User: The target is a bacterial MqsA family antitoxin from a type II toxin-antitoxin system: MKKCFLCKGDLTHQRVSVERKWNDKKIIIEDVPAEVCEQCGEHYFDGETTLKLEKIKKAGVFPQEQLVNIPASVRDFKNISYMEKEQ

The starting nanobody, numbered sequentially along its chain, is: QVQLVETGGGLVQAGGSLRLSCAASGNTFNIFGMGWYRQAPGKQRELVAAIISGRPAKYADSVQGRFTISRDNAKNAVYLQMNSLTPEDTAVYFCNAGTADDGSQLPTDDYWGQGTQVTVSS

Backbone model:
């Protein structure tokens, strides 16, 4: 059984979701086989999976993909003084 | 097949700084991560800082903000800049390298240096 590089804990085989950024898009890839550290949660992928993840990330058109909206807040570093004033 | 040599340890007063260096030799093309661990007398070896290719550097909570890890891929070397040292940082510091099959991130082998002593006096 292989060990985690970071914490030297045991790895377990799991299916995980991964997030990648490519051409200013967020791409979520589900059901990815991984070794996951039981102690720290770090993910590790074999060579076949690593190559497939790169191919999926870089695809221009991906069959049956779902486009989703993810809400985000944009906050200006300069404006914290208004929040402190109201509190 | 990978040999690691640490340098830069020594005696330093509290508040001082040290820079550790570790160079890898041998079959280094499969190194996917390098890092620093330390072991004080009577304690277990613990992570200090590590870099895996393509991921942010990781630090133990006790050294966050004081220590900086960096990697020179051309030299297959990793460095640890240690600032604001305290006596609690006294330990043997070990360089570690993880290897994987080409194109993989699955650890196959784990290599350790012989360690370098860091002693921080009050």
């Amino acid at each position: 059984m292989k060990k985690c590089f970071l914490c030297k804990g045991d790895l377990t085989h799991q299916r995980v979701s991964v997030e990648r950024k490519w051409n200013d898009k967020k791409i979520i890839i589900e059901d990815v086989p991984a070794e996951v550290c039981e102690q720290c949660g770090e993910h590790y992928f074999d060579g076949e999976t690593t190559l497939k993840l790169e191919k999926i990330k870089k695809a221009g058109v991906f069959p049956q993909e779902q486009l989703v909206n993810i809400p985000a807040s944009v906050r200006d570093f300069k404006n914290i003084s208004y929040m402190e004033k109201e509190q | 097949q990978v040999q690691l040599v640490e340098t830069g340890g020594g005696l330093v007063q509290a508040g001082g700084s040290l820079r550790l260096s570790c160079a890898a030799s041998g079959n280094t093309f499969n190194i996917f991560g390098m890092g620093w661990y330390r072991q004080a007398p009577g304690k277990q070896r613990e992570l200090v800082a590590a870099i895996i290719s393509g991921r942010p550097a990781k630090y133990a909570d006790s050294v966050q903000g004081r220590f900086t890890i960096s990697r020179d891929n051309a030299k297959n070397a990793v460095y640890l800049q240690m600032n604001s040292l305290t006596p609690e940082d006294t330990a043997v510091y070990f360089c570690n390298a993880g290897t994987a099959d080409d194109g993989s991130q699955l650890p196959t082998d784990d290599y350790w240096g012989q360690g370098t002593q860091v002693t921080v006096s009050s």

Expert: All structures and binding effects here are computed, not measured.

User: Tell me if the binder swaps I52R and Q105W compromise binding.

Expert: Yes, predicted binding is compromised. In the starting design, our reference, I52 rests against target F5 and L6, while Q105 makes a backbone hydrogen bond with target F45. The mutant cannot be placed reliably, and neither swap can be blamed alone.

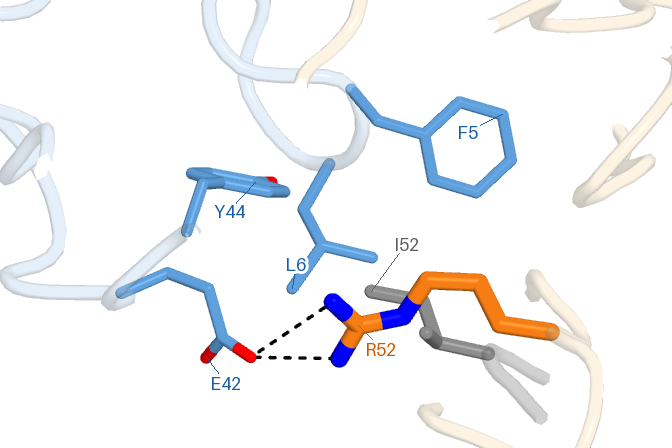
I52R beside target F5, L6, E42 and Y44, with the old side chain gray, the new orange and the target's residues blue. Throughout, dashed lines are the polar contacts of just the one model drawn; the discussion ignores those that don't recur across predictions.

User: I'm deciding whether to order T108E. Does it bind better or worse than the reference?

Expert: Neither; it is predicted to be about the same. T108 only grazes target K2, and glutamate forms a salt bridge with it. Shedding water from both charges may cancel the gain. T108 stays.

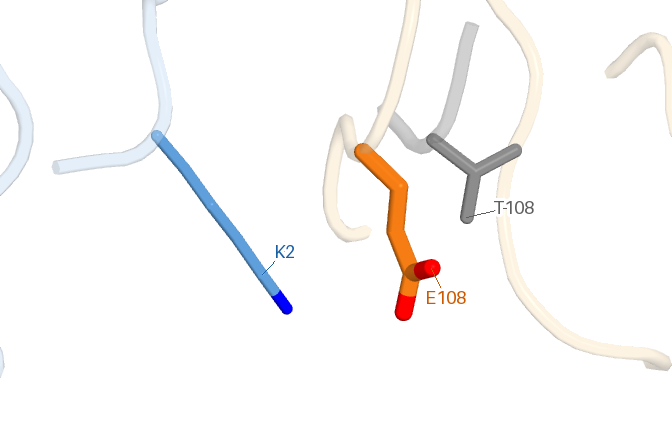
T108E beside target K2.

User: Is G98N likely to make the binder stickier?

Expert: No, it is predicted to be less sticky. G98 in CDR3 brushes target F5, and with asparagine no dependable binding position emerges. There may be little room for a side chain.

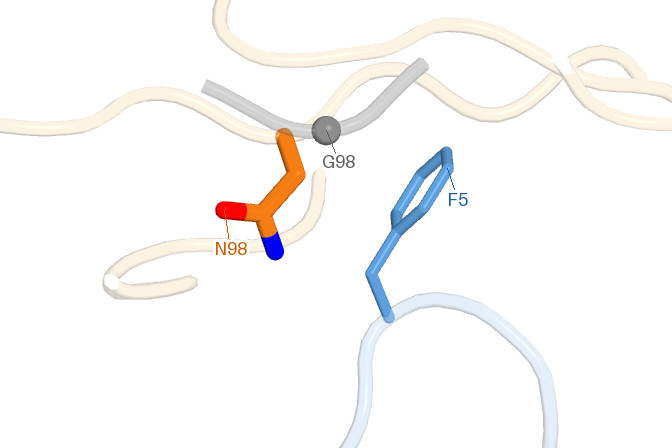
G98N beside target F5.

User: Tell me if N96D with Q105A compromises binding.

Expert: No, predicted binding is about unchanged. N96's hydrogen bond to target K8 becomes a salt bridge, but binder K58 loses its bridge to target E42, perhaps offsetting that. A105 retains the backbone bond to target F45, which needs no side chain. Neither swap is kept.

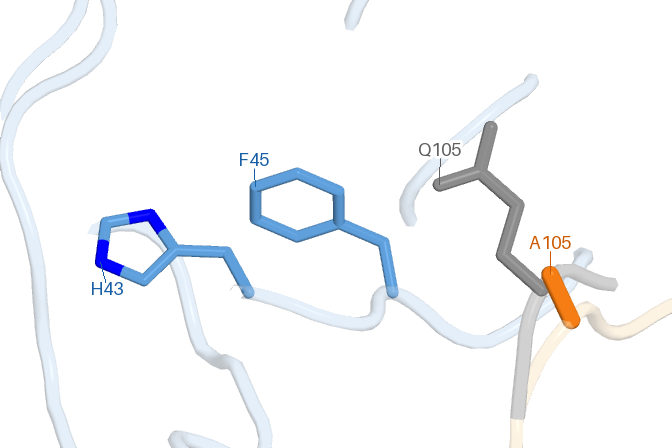
Q105A beside target H43 and F45.

User: Does L106I bind better or worse than the reference?

Expert: Better; predicted binding improves. Isoleucine keeps this CDR3 position's contacts with target E35, Y44, F45 and D46 and adds target K2. Branching nearer the backbone may suit this surface. This mutant becomes the reference.

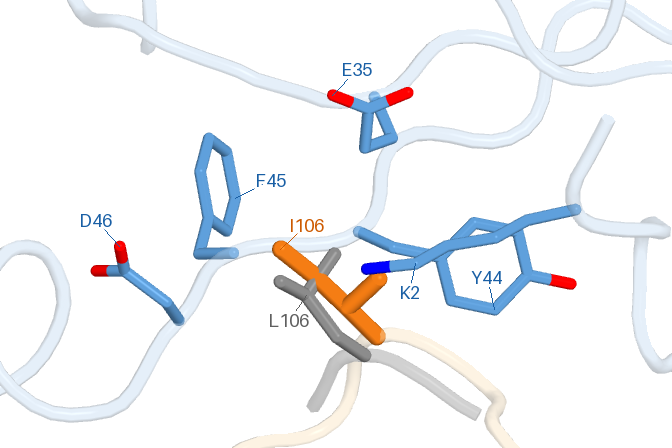
L106I among target K2, E35, Y44, F45 and D46.

User: Are G35K and K58Y together likely to make it stickier?

Expert: No, it is modelled as far less sticky. Where G35 skimmed target F5, lysine presses against it and bonds to its backbone, while Y58 gives up K58's contact with target L6. Binder Y37 loses its hydrogen bonds to the target's F5 and L6 backbone, and binder N96 its bond to target K8, suggesting a disrupted network.

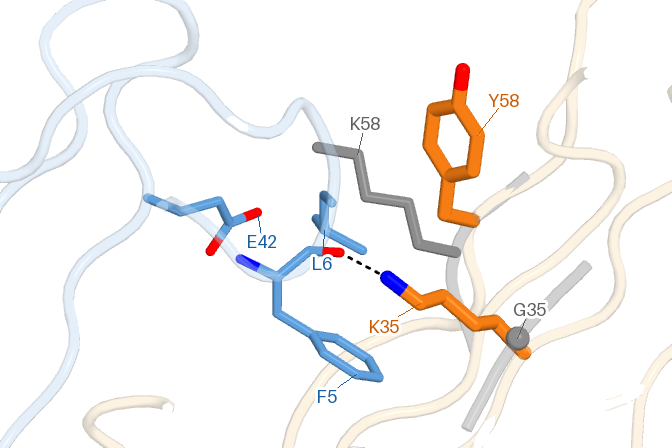
G35K and K58Y near target F5, L6 and E42.

User: Tell me if P107F compromises binding.

Expert: Yes, computed binding weakens. P107 lies against target L11 and Y44, whereas phenylalanine meets target K3, C4 and F5. Binder R55 and Q105 also gain contacts, so the contacts alone don't explain the decline.

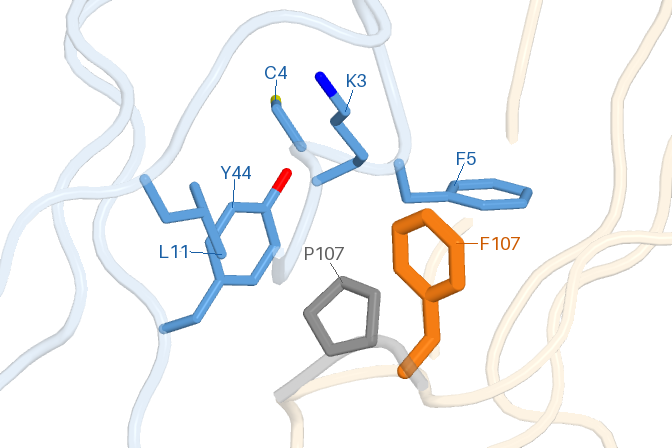
P107F among target K3, C4, F5, L11 and Y44.

User: I'm considering F32L with I106S. Better or worse?

Expert: Much worse; predicted binding drops sharply, leaving no trustworthy arrangement. F32 in CDR1 normally contacts target F5 and Y44, and I106 covers the patch around target Y44. Shrinking both probably removes important hydrophobic packing.

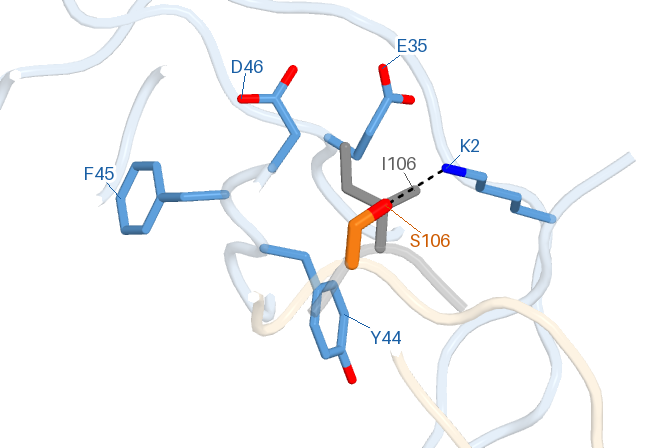
I106S among target K2, E35, Y44, F45 and D46.

User: Is I52F with G98M likely to be stickier?

Expert: No, it is predicted to be far less sticky, and its placement is uncertain. I52 and G98 both border target F5, so enlarging them together may crowd that ring.

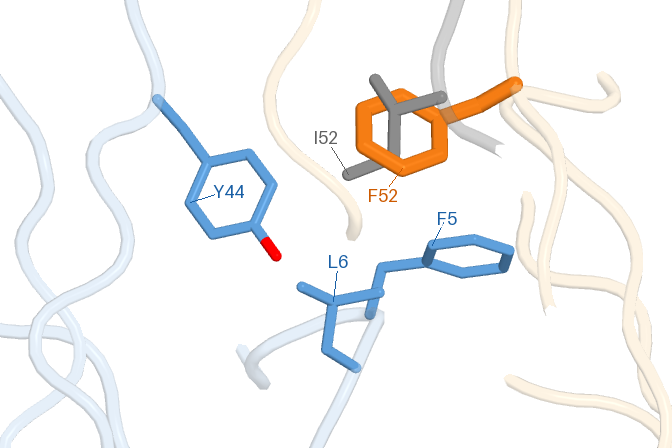
I52F beside target F5, L6 and Y44.

User: Tell me if G98T compromises binding.

Expert: Yes, predicted binding suffers. Threonine turns glycine's light touch on target F5 into packing and hydrogen-bonds to target K8, which doesn't explain a loss. Given the asparagine result, the loop may need glycine's small size or backbone freedom.

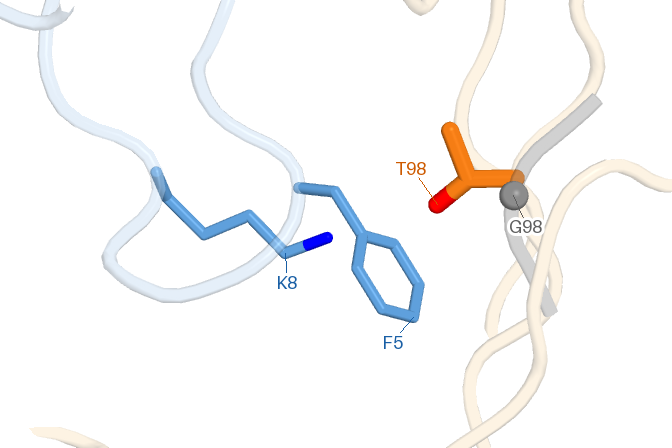
G98T beside target F5 and K8.

User: Would F32Y with I106L bind better or worse?

Expert: Far worse in the prediction, with no reliable complex. I106L undoes an earlier gain, while F32Y adds a hydroxyl to a ring lying against target F5 and Y44. Burying that hydroxyl may be costly, though its effect isn't isolated.

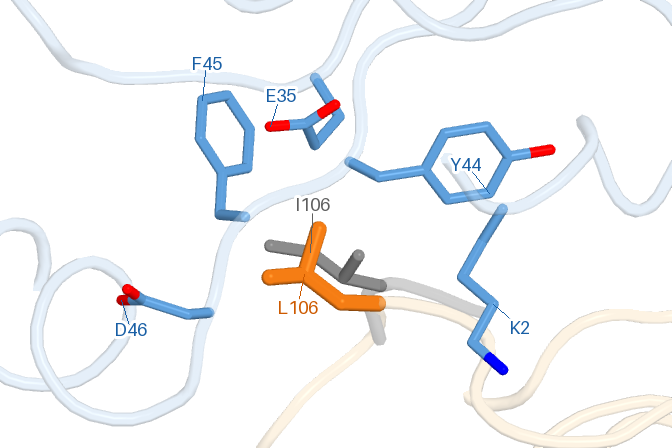
I106L among target K2, E35, Y44, F45 and D46.

User: Is Q105T with P107F likely to make it stickier?

Expert: No, expect it to be far less sticky. T105 keeps the backbone bond to target F45 and adds another hydrogen bond there, and F107 again trades target L11 and Y44 for K3, C4 and F5. Binder G103 and S104 gain hydrogen bonds too, leaving the large drop unexplained.

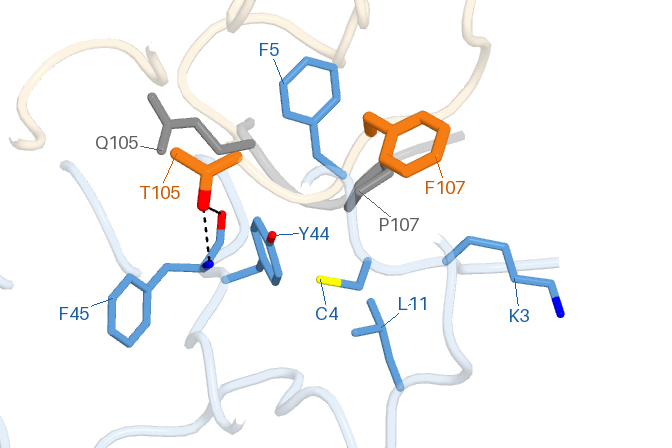
Q105T and P107F near target F5, L11, Y44 and F45.

User: Tell me if P107I compromises binding.

Expert: It doesn't; it strengthens predicted binding. Isoleucine exchanges proline's contacts with target L11 and Y44 for target F5. Binder R55 and Q105 settle against target Y44, and Q105 adds a bond to target F45's backbone. P107F produces those same gains, so isoleucine's smaller, branched shape probably makes the difference. This is the new reference.

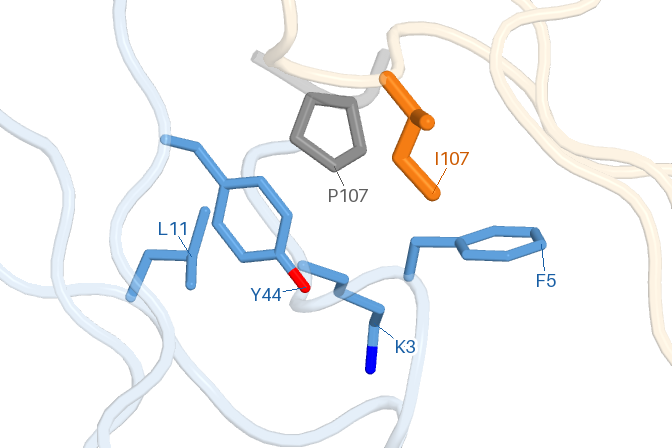
P107I among target K3, F5, L11 and Y44.

User: I might order N96L with G103K. Better or worse than the reference?

Expert: Much worse by prediction, with no settled binding mode. Leucine cannot make N96's hydrogen bond to target K8, and lysine adds bulk where G103 skirts target D46, G47 and T50. Either could be responsible.

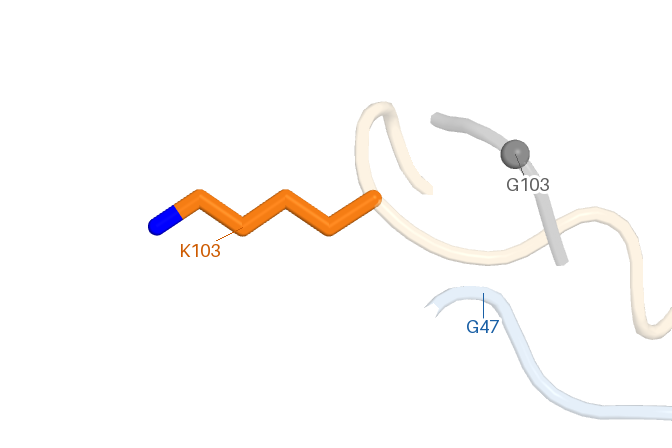
G103K near target G47, overlaid on the earlier design's pose.

User: Is F32L with R55Y likely to be stickier?

Expert: No, it is computed to be less sticky. F32 contacts target F5 and Y44, while R55 in CDR2 pairs with target E42, bonds to target H43's backbone and leans on target Y44. Neither replacement holds a steady contact, so lost packing and charge pairing may both matter.

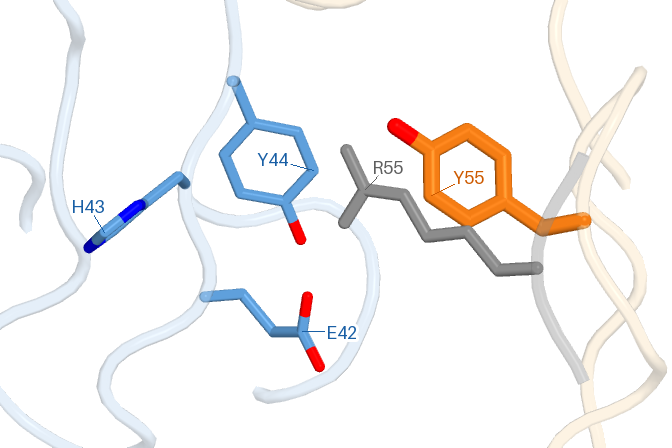
R55Y beside target E42, H43 and Y44.

User: Tell me if I52A with D102S compromises binding.

Expert: It doesn't; predicted binding strengthens. Unlike I52, which sits against target F5 and L6, alanine merely grazes F5, and binder A50 now nestles against that ring, perhaps because space opens up. Binder position 102 has no lasting target contact before or after. The credit can't be divided, and both swaps enter the reference.

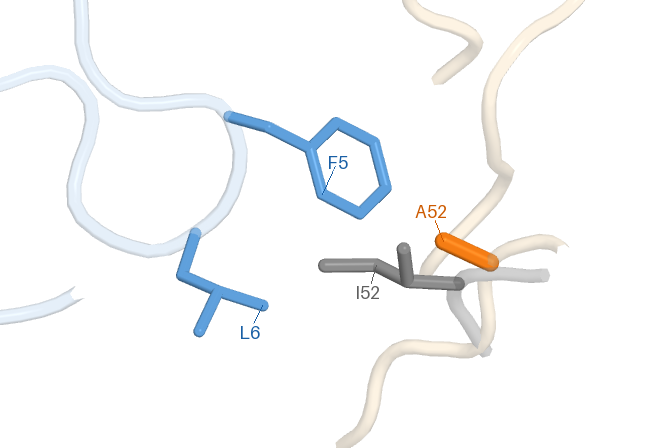
I52A beside target F5 and L6.

User: Does G33R with K58E bind better or worse?

Expert: Far worse; modelled binding falls steeply and the docking is uncertain. Arginine may not fit where G33 lightly touches target F5. K58 rests on target L6, and reversing its charge could repel nearby target E42.

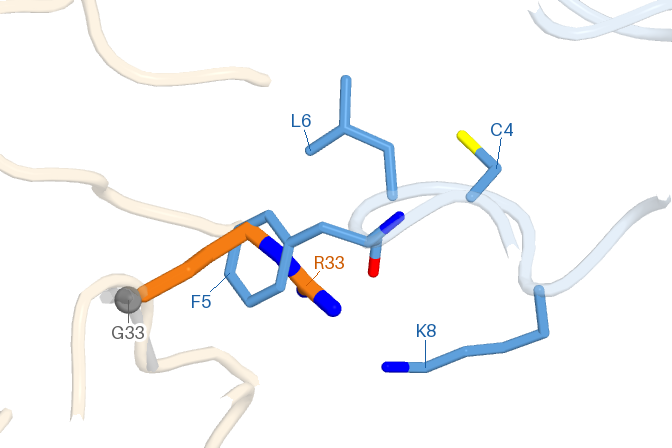
G33R near target C4, F5, L6 and K8, overlaid on the earlier design's pose.

User: Is G103L with Q105R likely to make it stickier?

Expert: No, it is predicted to be far less sticky, with no convincing fit. G103 passes close to target D46, G47 and T50, while Q105 lies along target Y44 and F45, bonding to the latter's backbone. Larger side chains may push this stretch away.

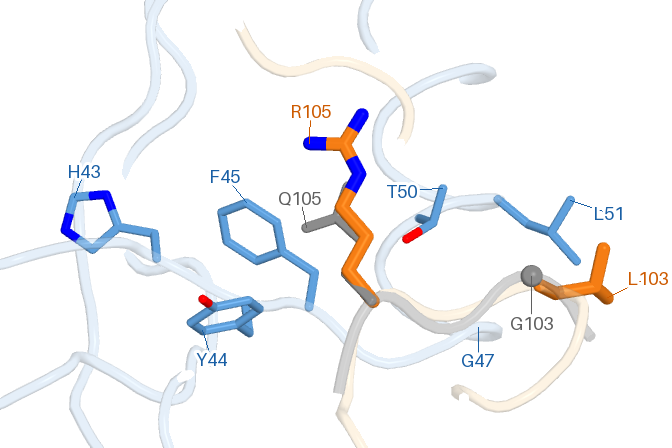
G103L and Q105R near target Y44, F45, G47 and T50.

User: Tell me if I107P compromises binding.

Expert: Yes, predicted binding is badly compromised. Proline keeps I107's contact with target F5 and adds target L11, but binder D110 loses a salt bridge to target K3. Proline's rigid backbone may position the loop less favorably.

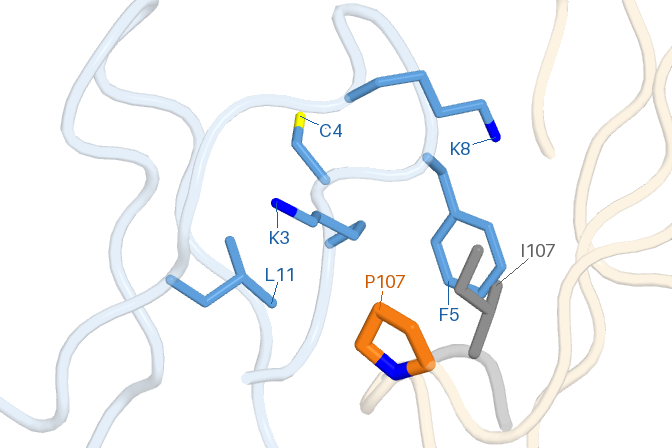
I107P among target K3, C4, F5, K8 and L11.

User: Which design is best overall?

Expert: The one carrying I52A, D102S, L106I and P107I, which has a confidently modelled interface and is predicted to bind far better than the start: QVQLVETGGGLVQAGGSLRLSCAASGNTFNIFGMGWYRQAPGKQRELVAAIASGRPAKYADSVQGRFTISRDNAKNAVYLQMNSLTPEDTAVYFCNAGTADSGSQIITDDYWGQGTQVTVSS

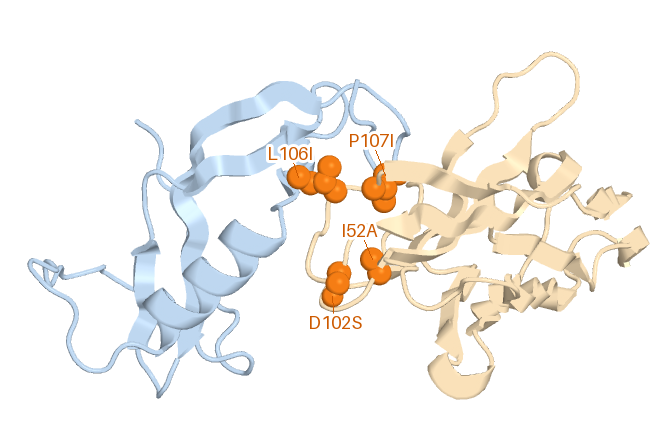
The final complex, with the target pale blue, the binder pale orange and the changed side chains as orange spheres.

User: What does this target want from a binder?

Expert: The predictions favor closely fitted hydrophobic packing around target F5 and Y44, supplied by the binder's aromatic F32, branched I106 and I107, and small A50. Alanine at binder position 52 is favored too, at least alongside S102.

They also favor keeping the surrounding polar contacts. Binder Y37 bonds to the target backbone at F5 and L6, and binder Q105 at F45, although alanine is tolerated there alongside N96D. Binder R55 pairs with target E42, binder D110 with target K3 and K8, and binder N96 and W112 also hold target K8.

They argue against enlarging the binder's glycines at 33, 35, 98 and 103, though only 98 is tested alone, and against phenylalanine or a return to proline at 107. An added salt bridge or hydrogen bond does not by itself promise better predicted binding.